# Minibinder replacements against a bacterial GAF domain-containing protein

Target, a bacterial GAF domain-containing protein: MDKITKYQQTANKVDLYFKDYEIDTIGKMSMIASMLINAFPEWIFCGFYRKTFEKQLEIGPYQSSIIPCGQIDFSRGVCGKSARTQKTVIVDNVMNFPGYISCDDKTVSEIVIPVVKNGELLAVLDIDGAIEGQFDKIDQKYLEIIVSYI

Starting binder: NRKVKQLYAQAMEADNQLYSLEKQLEKLGYGDKNPAFKAWRERAYPLITKLQDLAMAKVTDLDELESLVDDMQAAVKVGEAILAAN

Predicted starting complex, target first:
Amino acid sequence: MDKITKYQQTANKVDLYFKDYEIDTIGKMSMIASMLINAFPEWIFCGFYRKTFEKQLEIGPYQSSIIPCGQIDFSRGVCGKSARTQKTVIVDNVMNFPGYISCDDKTVSEIVIPVVKNGELLAVLDIDGAIEGQFDKIDQKYLEIIVSYI
Amino acid sequence: NRKVKQLYAQAMEADNQLYSLEKQLEKLGYGDKNPAFKAWRERAYPLITKLQDLAMAKVTDLDELESLVDDMQAAVKVGEAILAAN
Repeated sequence: MDKITKYQQTANKVDLYFKDYEIDTIGKMSMIASMLINAFPEWIFCGFYRKTFEKQLEIGPYQSSIIPCGQIDFSRGVCGKSARTQKTVIVDNVMNFPGYISCDDKTVSEIVIPVVKNGELLAVLDIDGAIEGQFDKIDQKYLEIIVSYI
Repeated sequence: NRKVKQLYAQAMEADNQLYSLEKQLEKLGYGDKNPAFKAWRERAYPLITKLQDLAMAKVTDLDELESLVDDMQAAVKVGEAILAAN
């Protein structure tokens, strides 16, 4: 099944479930991370980092076999850049990203999507891949749609 | 361009050193209530984010990259001095 079809099916599931259930923000993040990793089991990590008052991200709901970094400052990492710019950041190879924070040995590429609600940053969705250049504008398009349900 | 690659490598090394120094100082109890540590972080953070932005934009201006490397290496020296005074 191609990537676009997987994303379309995932977005449809999110839409249906969030219409049928009264779900708070943490629950929505948990369900989205689960639906995404089930559609893309090859991803190393799929999870949310929640914004704190001190320009800091803290680990929220996630799906992975690894234990992620617990806290990420806005000045560091791909997550930090997405948080401070409120834009999706795609990194083809994390070894070329200055200030990359490594919490595992397998991550090669990364995409981070900001979760903005009512003009304010709530969280970032962080996704790690094992293949250089794994993420592109197609991933950005559908992941931005999916997180818009939060 | 080999010079551009060398400058980015030097800046990335300085960034790694800044991160390592920050973590070592935090383990020793340094935080934003310490004026030298706070001033050092305020000096370092715009350099770190500038490096990220230049790298993502694939900037090749040698003067700009050389200035950034110099500023980051100077910030490393300040962090080293704080650590050595402990």

All structures and binding effects here are inferred by computation, not observed in experiments.

## The helices facing target Ser75, Arg76 and Arg84

With arginine in place of Asp15 and glutamine in place of Glu22, both in binder helix 1, the complex shows greatly impaired predicted binding. In the parent, Asp15 forms a salt bridge with target Arg76 and hydrogen-bonds to the target Gly99 backbone, while Glu22 only grazes Arg76. The candidate has no reliable pose. Repulsion between the two arginines is plausible, but neither replacement is isolated. The starting design remains the parent.

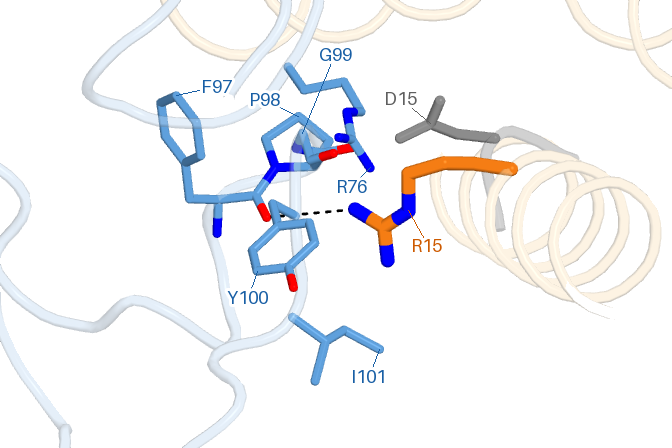
Arginine (orange) in place of binder Asp15 (gray), with target residues including Arg76, Pro98 and Gly99 in blue. Dashes in these pictures mark polar contacts in a single prediction; only those that persist from model to model count as bonds in the text.

For threonine in place of binder loop residue Gly31 and phenylalanine in place of Tyr45 in helix 2, the predicted effect is favorable. Position 31 makes no lasting contact either way. Tyr45 rests against target Ser75, whereas Phe45 also reaches target Lys55 and Phe74, suggesting that the ring nestles better without its hydroxyl. Both replacements carry forward.

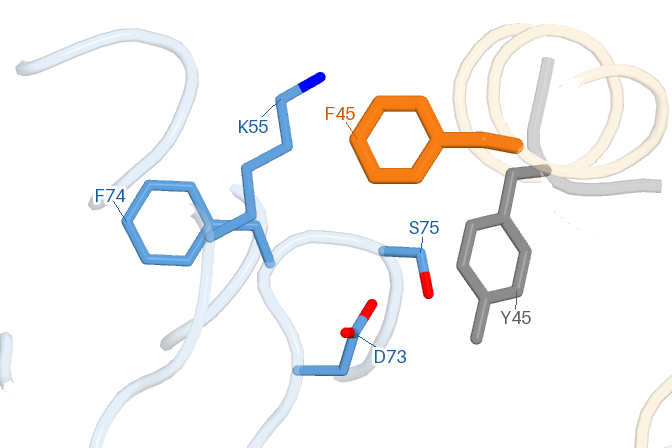
Phenylalanine in place of binder Tyr45, beside target Lys55, Phe74 and Ser75.

The candidate with threonine in place of Ile48 and leucine in place of Met56, both in binder helix 2, is predicted to preserve affinity. Thr48 gives up isoleucine's packing against target Ser75 and Arg76, and Leu56 keeps target Lys81 and Phe97 but loses Val91. Binder Thr49 and Gln52 also lose contacts. New hydrogen bonds, from binder Asn16 to target Arg76 and binder Tyr19 to target Asp73, may compensate. The parent stays.

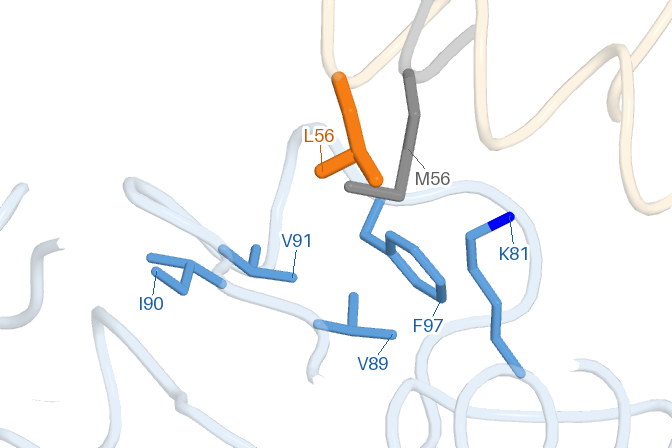
Leucine in place of binder Met56, near target Lys81, Val91 and Phe97.

With glutamine in place of both Tyr19 in binder helix 1 and Asp53 in helix 2, we expect much weaker binding than the parent's. Tyr19 lies against target Arg76, and Asp53 forms salt bridges with target Lys81 and Arg84. Glutamine supplies neither a ring nor a charge, so either loss could explain why the candidate cannot be placed with confidence.

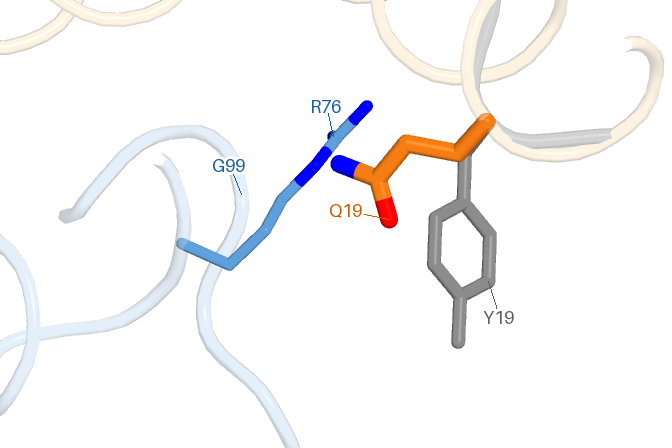
Glutamine in place of binder Tyr19, overlaid on the parent's pose near target Arg76 and Gly99.

Carrying tryptophan in place of both Phe45 and Gln52 in helix 2, the binder is predicted to bind far more weakly than the parent. Gln52 hydrogen-bonds to the target's Ser75 backbone and Arg84, and touches its Phe97. Tryptophan may be too bulky there or in the patch that Phe45 occupies, but no dependable pose emerges to tell which.

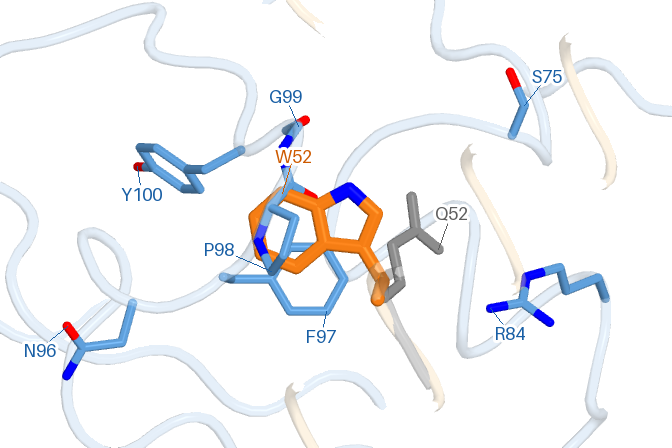
Tryptophan in place of binder Gln52, overlaid on the parent's pose near target Ser75, Arg84 and Phe97.

Lysine in place of Thr49, in binder helix 2, is a predicted setback. Threonine packs against target Arg84 and makes a backbone hydrogen bond with it, while lysine hardly meets it. Binder Asp53 also loses its salt bridge to that arginine, and binder Phe45 loses target Lys55 and Phe74. A long, positive side chain beside Arg84 may unsettle this face of the helix.

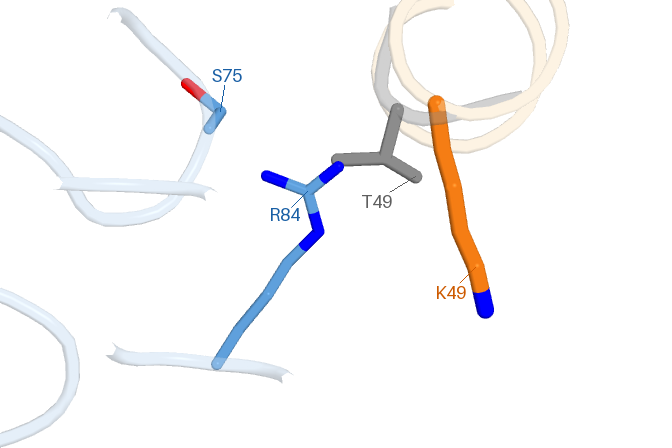
Lysine in place of binder Thr49, beside target Ser75 and Arg84.

## Around target Pro98 and the nearby basic residues

With tyrosine in place of binder Asp15, leucine in place of Tyr19 and tyrosine in place of Gln52, modelled binding is severely impaired. These positions supply the parent's salt bridge and ring packing at target Arg76, plus hydrogen bonds to target Ser75 and Arg84. The new pose is uncertain, and this candidate alone cannot apportion the loss.

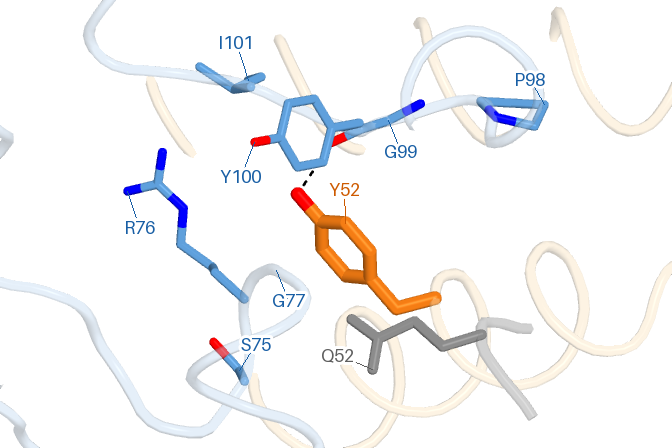
Tyrosine in place of binder Gln52, near target Ser75, Arg76 and Pro98.

For histidine in place of binder Tyr19, aspartate in place of Phe45 and tyrosine in place of Gln52, the computed call is strongly unfavorable. No trustworthy pose appears. Aspartate puts a charge where a ring met target Phe74, histidine offers target Arg76 a smaller face, and tyrosine may not reproduce glutamine's hydrogen bonds. Any of these could contribute.

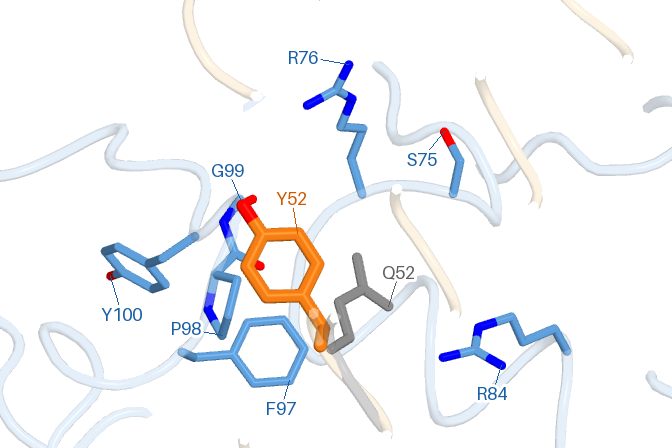
Tyrosine in place of binder Gln52, overlaid on the parent's pose near target Ser75, Arg84 and Pro98.

The candidate with histidine in place of binder Asp53 is predicted to lower affinity. Aspartate pairs with target Lys81 and Arg84, which a mostly neutral histidine cannot do in the same way. Although the pose is unresolved, this single replacement suggests that negative charge is useful here.

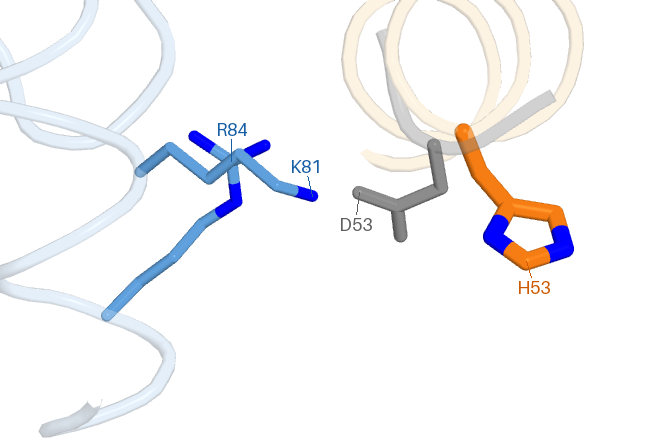
Histidine in place of binder Asp53, beside target Lys81 and Arg84.

With tryptophan in place of Leu51 and methionine in place of Gln52, neighbours in binder helix 2, we expect weaker binding than the parent's. Leu51 sits against target Pro98, where tryptophan may crowd, and methionine lacks the amide with which Gln52 can hydrogen-bond. Without a settled pose, both explanations remain tentative.

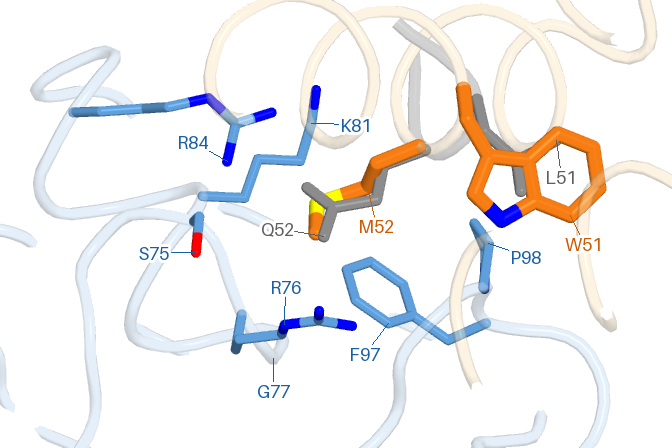
Methionine in place of binder Gln52 and tryptophan in place of Leu51, near target Ser75, Arg84 and Pro98.

Carrying methionine in place of Ala55 in helix 2, the binder is expected to be much weaker than the parent. Alanine's methyl group meets target Pro98, and the candidate finds no convincing pose. There is probably little room for a long side chain.

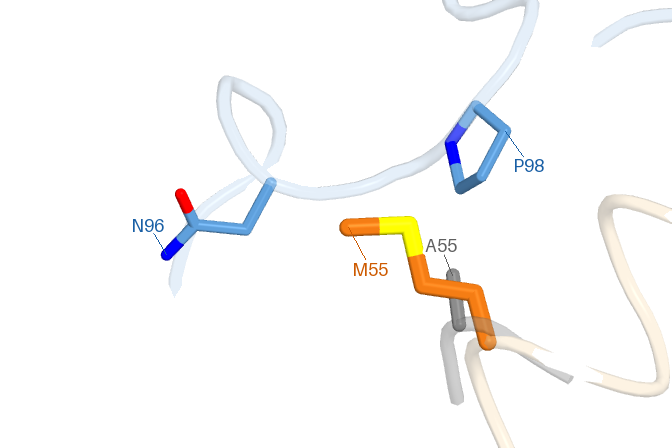
Methionine in place of binder Ala55, beside target Asn96 and Pro98.

Tyrosine in place of binder Asp15, on its own, is a large predicted improvement. The salt bridge to target Arg76 gives way to a hydrogen bond with the target's Ser75 backbone and packing against its Gly99. Glycine leaves backbone exposed, which may suit a flat ring.

The pose shifts: binder Tyr19 now packs against and hydrogen-bonds to target Asp73, and binder Glu22 hydrogen-bonds to target Ser75. Binder Ile48 leaves target Arg76, while binder Thr49 loses its packing and backbone bond at target Arg84, though a hydrogen bond still links them. The earlier loss with Tyr15 therefore seems to involve its companion replacements at 19 and 52. This candidate becomes the parent.

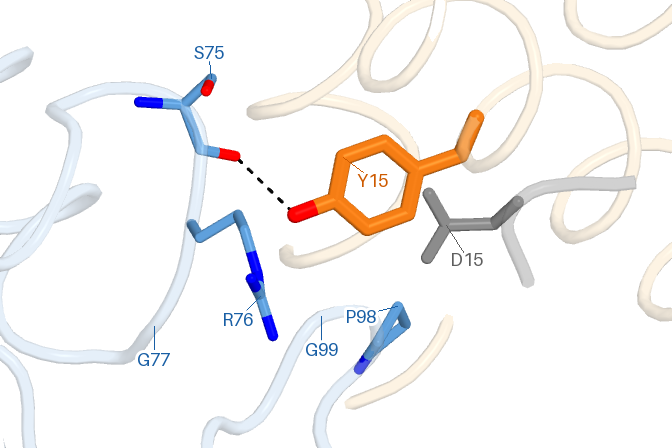
Tyrosine in place of binder Asp15, near target Ser75, Arg76 and Gly99.

## The centre and the flank at target Glu54, Lys55 and Asp73

With glutamate in place of Arg41, tyrosine in place of Thr49 and aspartate in place of Gln52, all in binder helix 2, predicted binding is greatly impaired. In the parent, Arg41 forms a salt bridge with target Glu54, and Thr49 and Gln52 hydrogen-bond to target Arg84. Gln52 also bonds to the target Pro98 backbone. Charge reversal, added bulk and shortened reach are each possible causes, with no reliable pose to separate them.

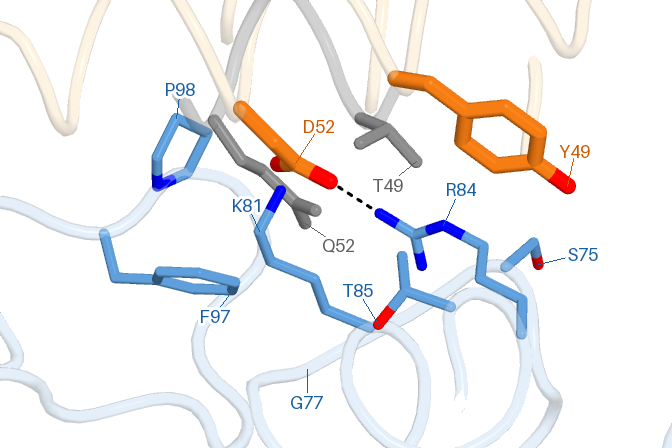
Aspartate in place of binder Gln52 and tyrosine in place of Thr49, near target Lys81, Arg84 and Pro98.

For phenylalanine in place of binder Tyr15, glutamate in place of Tyr19 and leucine in place of Asp53, the prediction is strongly unfavorable. The placement is uncertain, but the chemistry suggests several costs. Phenylalanine has no hydroxyl for target Ser75, glutamate brings like charge toward target Asp73, and leucine cannot form a salt bridge with target Lys81.

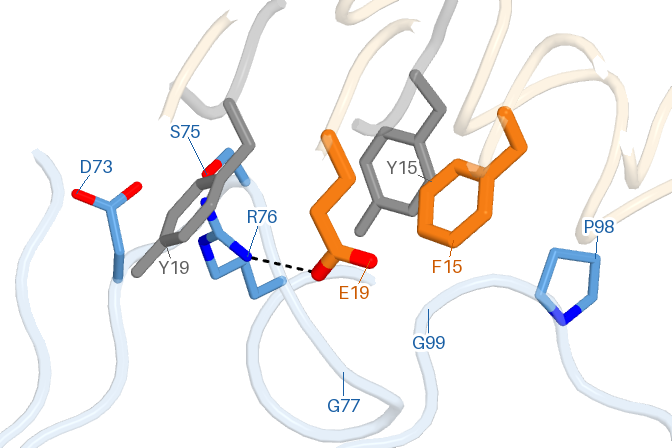
Phenylalanine in place of binder Tyr15 and glutamate in place of Tyr19, near target Asp73, Ser75 and Arg76.

The candidate with histidine in place of Lys23 in binder helix 1 and glutamine in place of Thr49 is predicted to lower affinity sharply. Lys23 forms a salt bridge with target Asp73 that histidine is unlikely to sustain. Glutamine may be too long to copy threonine's bond to target Arg84. No clear pose is available to check either idea.

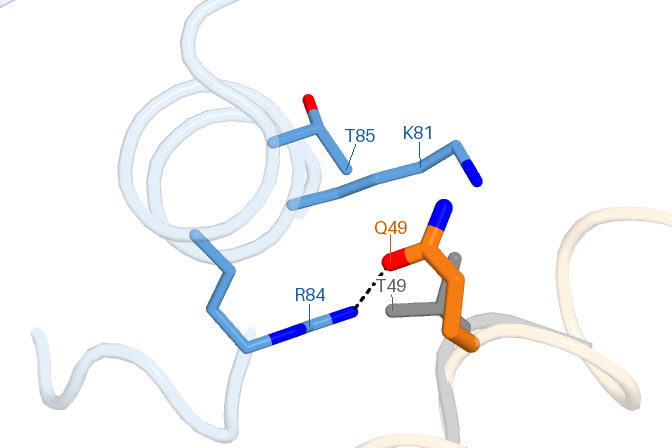
Glutamine in place of binder Thr49, beside target Lys81, Arg84 and Thr85.

With tyrosine in place of binder Thr31, aspartate in place of Arg41 and leucine in place of Gln52, we expect far weaker binding than the parent's. Thr31 only brushes target Glu54, whereas Arg41 pairs with it and an aspartate could repel it. Leucine cannot make glutamine's side-chain hydrogen bonds. The pose and the individual contributions remain undetermined.

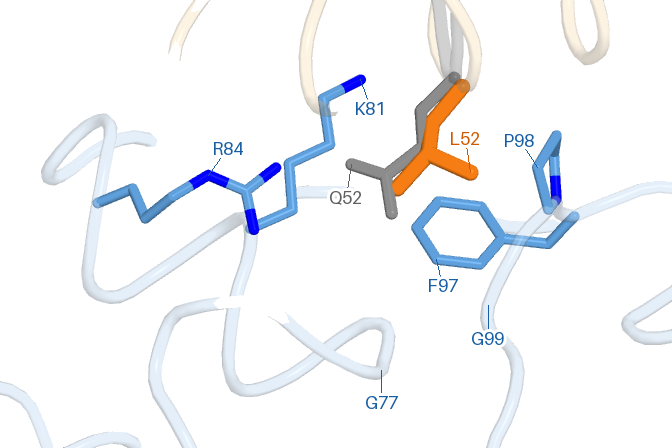
Leucine in place of binder Gln52, overlaid on the parent's pose near target Lys81, Arg84 and Pro98.

Carrying tyrosine in place of Phe45, the binder is predicted to be far weaker than the parent. Phenylalanine contacts target Lys55, Phe74, Ser75 and Arg84, and tyrosine keeps only Ser75. Binder Tyr19 also loses its hold on target Asp73. This reversal isolates the hydroxyl, which may be costly to bury, and supports Phe45 as the source of the earlier gain alongside Thr31.

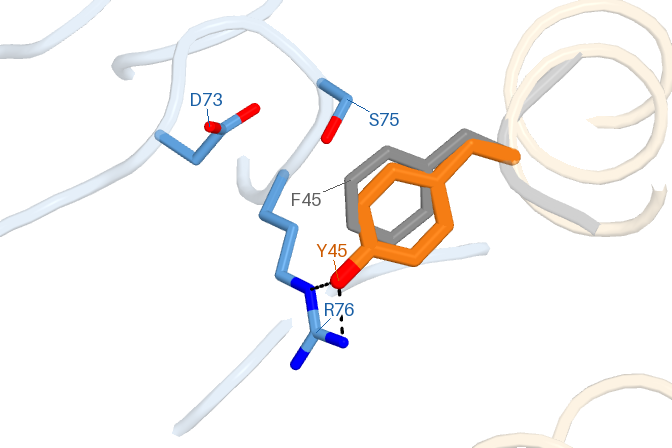
Tyrosine in place of binder Phe45, with the parent overlaid on the new pose near target Asp73, Ser75 and Arg76.

Tyrosine in place of both binder Lys23 and Thr31, with arginine in place of Ala55, is a major predicted setback. The candidate has no well-defined pose. It removes the charge paired with target Asp73 and again puts a long side chain by target Pro98. Crowding would fit the methionine result at 55, though arginine's share is not isolated.

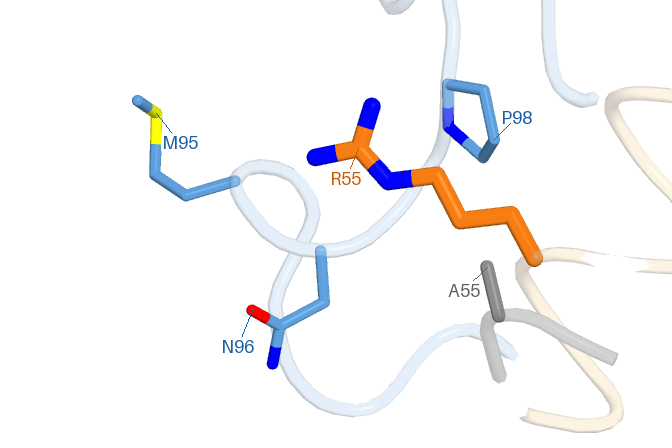
Arginine in place of binder Ala55, beside target Met95, Asn96 and Pro98.

With serine in place of Thr31 and glutamate in place of Asp32 in the binder loop, plus alanine in place of Pro46 in helix 2, the complex shows improved predicted binding. Ser31 still only skims target Glu54. Glu32 keeps aspartate's backbone hydrogen bond and packing with that residue, despite their like charges, and adds a salt bridge to target Lys55, plausibly through its longer reach.

Position 46 has no persistent target contact before or after, although alanine generally suits a helix better than proline. Binder Tyr15 gains packing against target Pro98, and binder Arg41 against target Glu54. No single replacement can take the credit, and all three are kept.

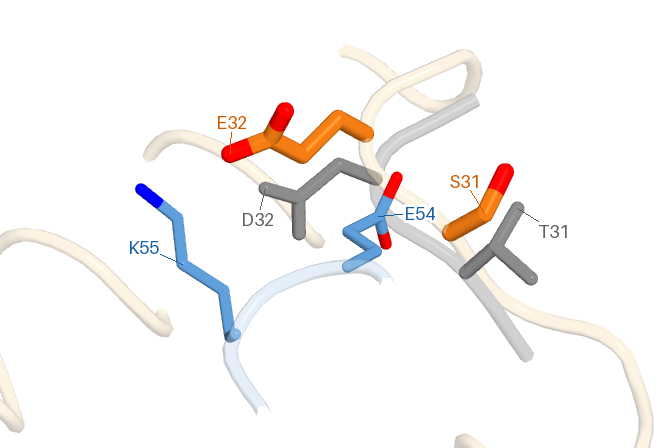
Glutamate in place of binder Asp32 and serine in place of Thr31, beside target Glu54 and Lys55.

## The whole interface

This last candidate is the best overall: NRKVKQLYAQAMEAYNQLYSLEKQLEKLGYSEKNPAFKAWRERAFALITKLQDLAMAKVTDLDELESLVDDMQAAVKVGEAILAAN

It differs from the start by Tyr15, Ser31, Glu32, Phe45 and Ala46. Its predicted binding is far better, and its interface is modelled with confidence.

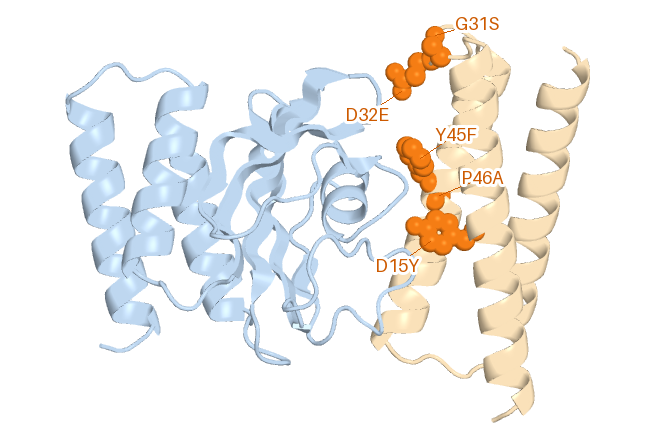
The final complex, with the target pale blue, the binder pale orange and side chains that differ from the start as orange spheres.

The predictions favor two distinct rings on the binder: tyrosine at 15, which bonds to the target's Ser75 backbone and covers its Pro98 and Gly99, and hydroxyl-free phenylalanine at 45, against target Lys55 and Phe74. Single replacements also favor small alanine at 55 beside target Pro98, compact threonine at 49 beside target Arg84, and acidic aspartate at 53 facing target Lys81.

With less certainty, because they only change in combination, the predictions favor binder Gln52 as a central hydrogen-bonding amide and Tyr19 against target Asp73 and Arg76. The same holds for complementary charges on the flank, with binder Lys23, Glu32 and Arg41 facing target Asp73, Lys55 and Glu54 respectively. Binder positions 48 and 56 appear more tolerant. The predictions disfavor long side chains at 49 and 55, a ring hydroxyl at 45, loss of the acid at 53, and positive charges aimed at the target's arginines.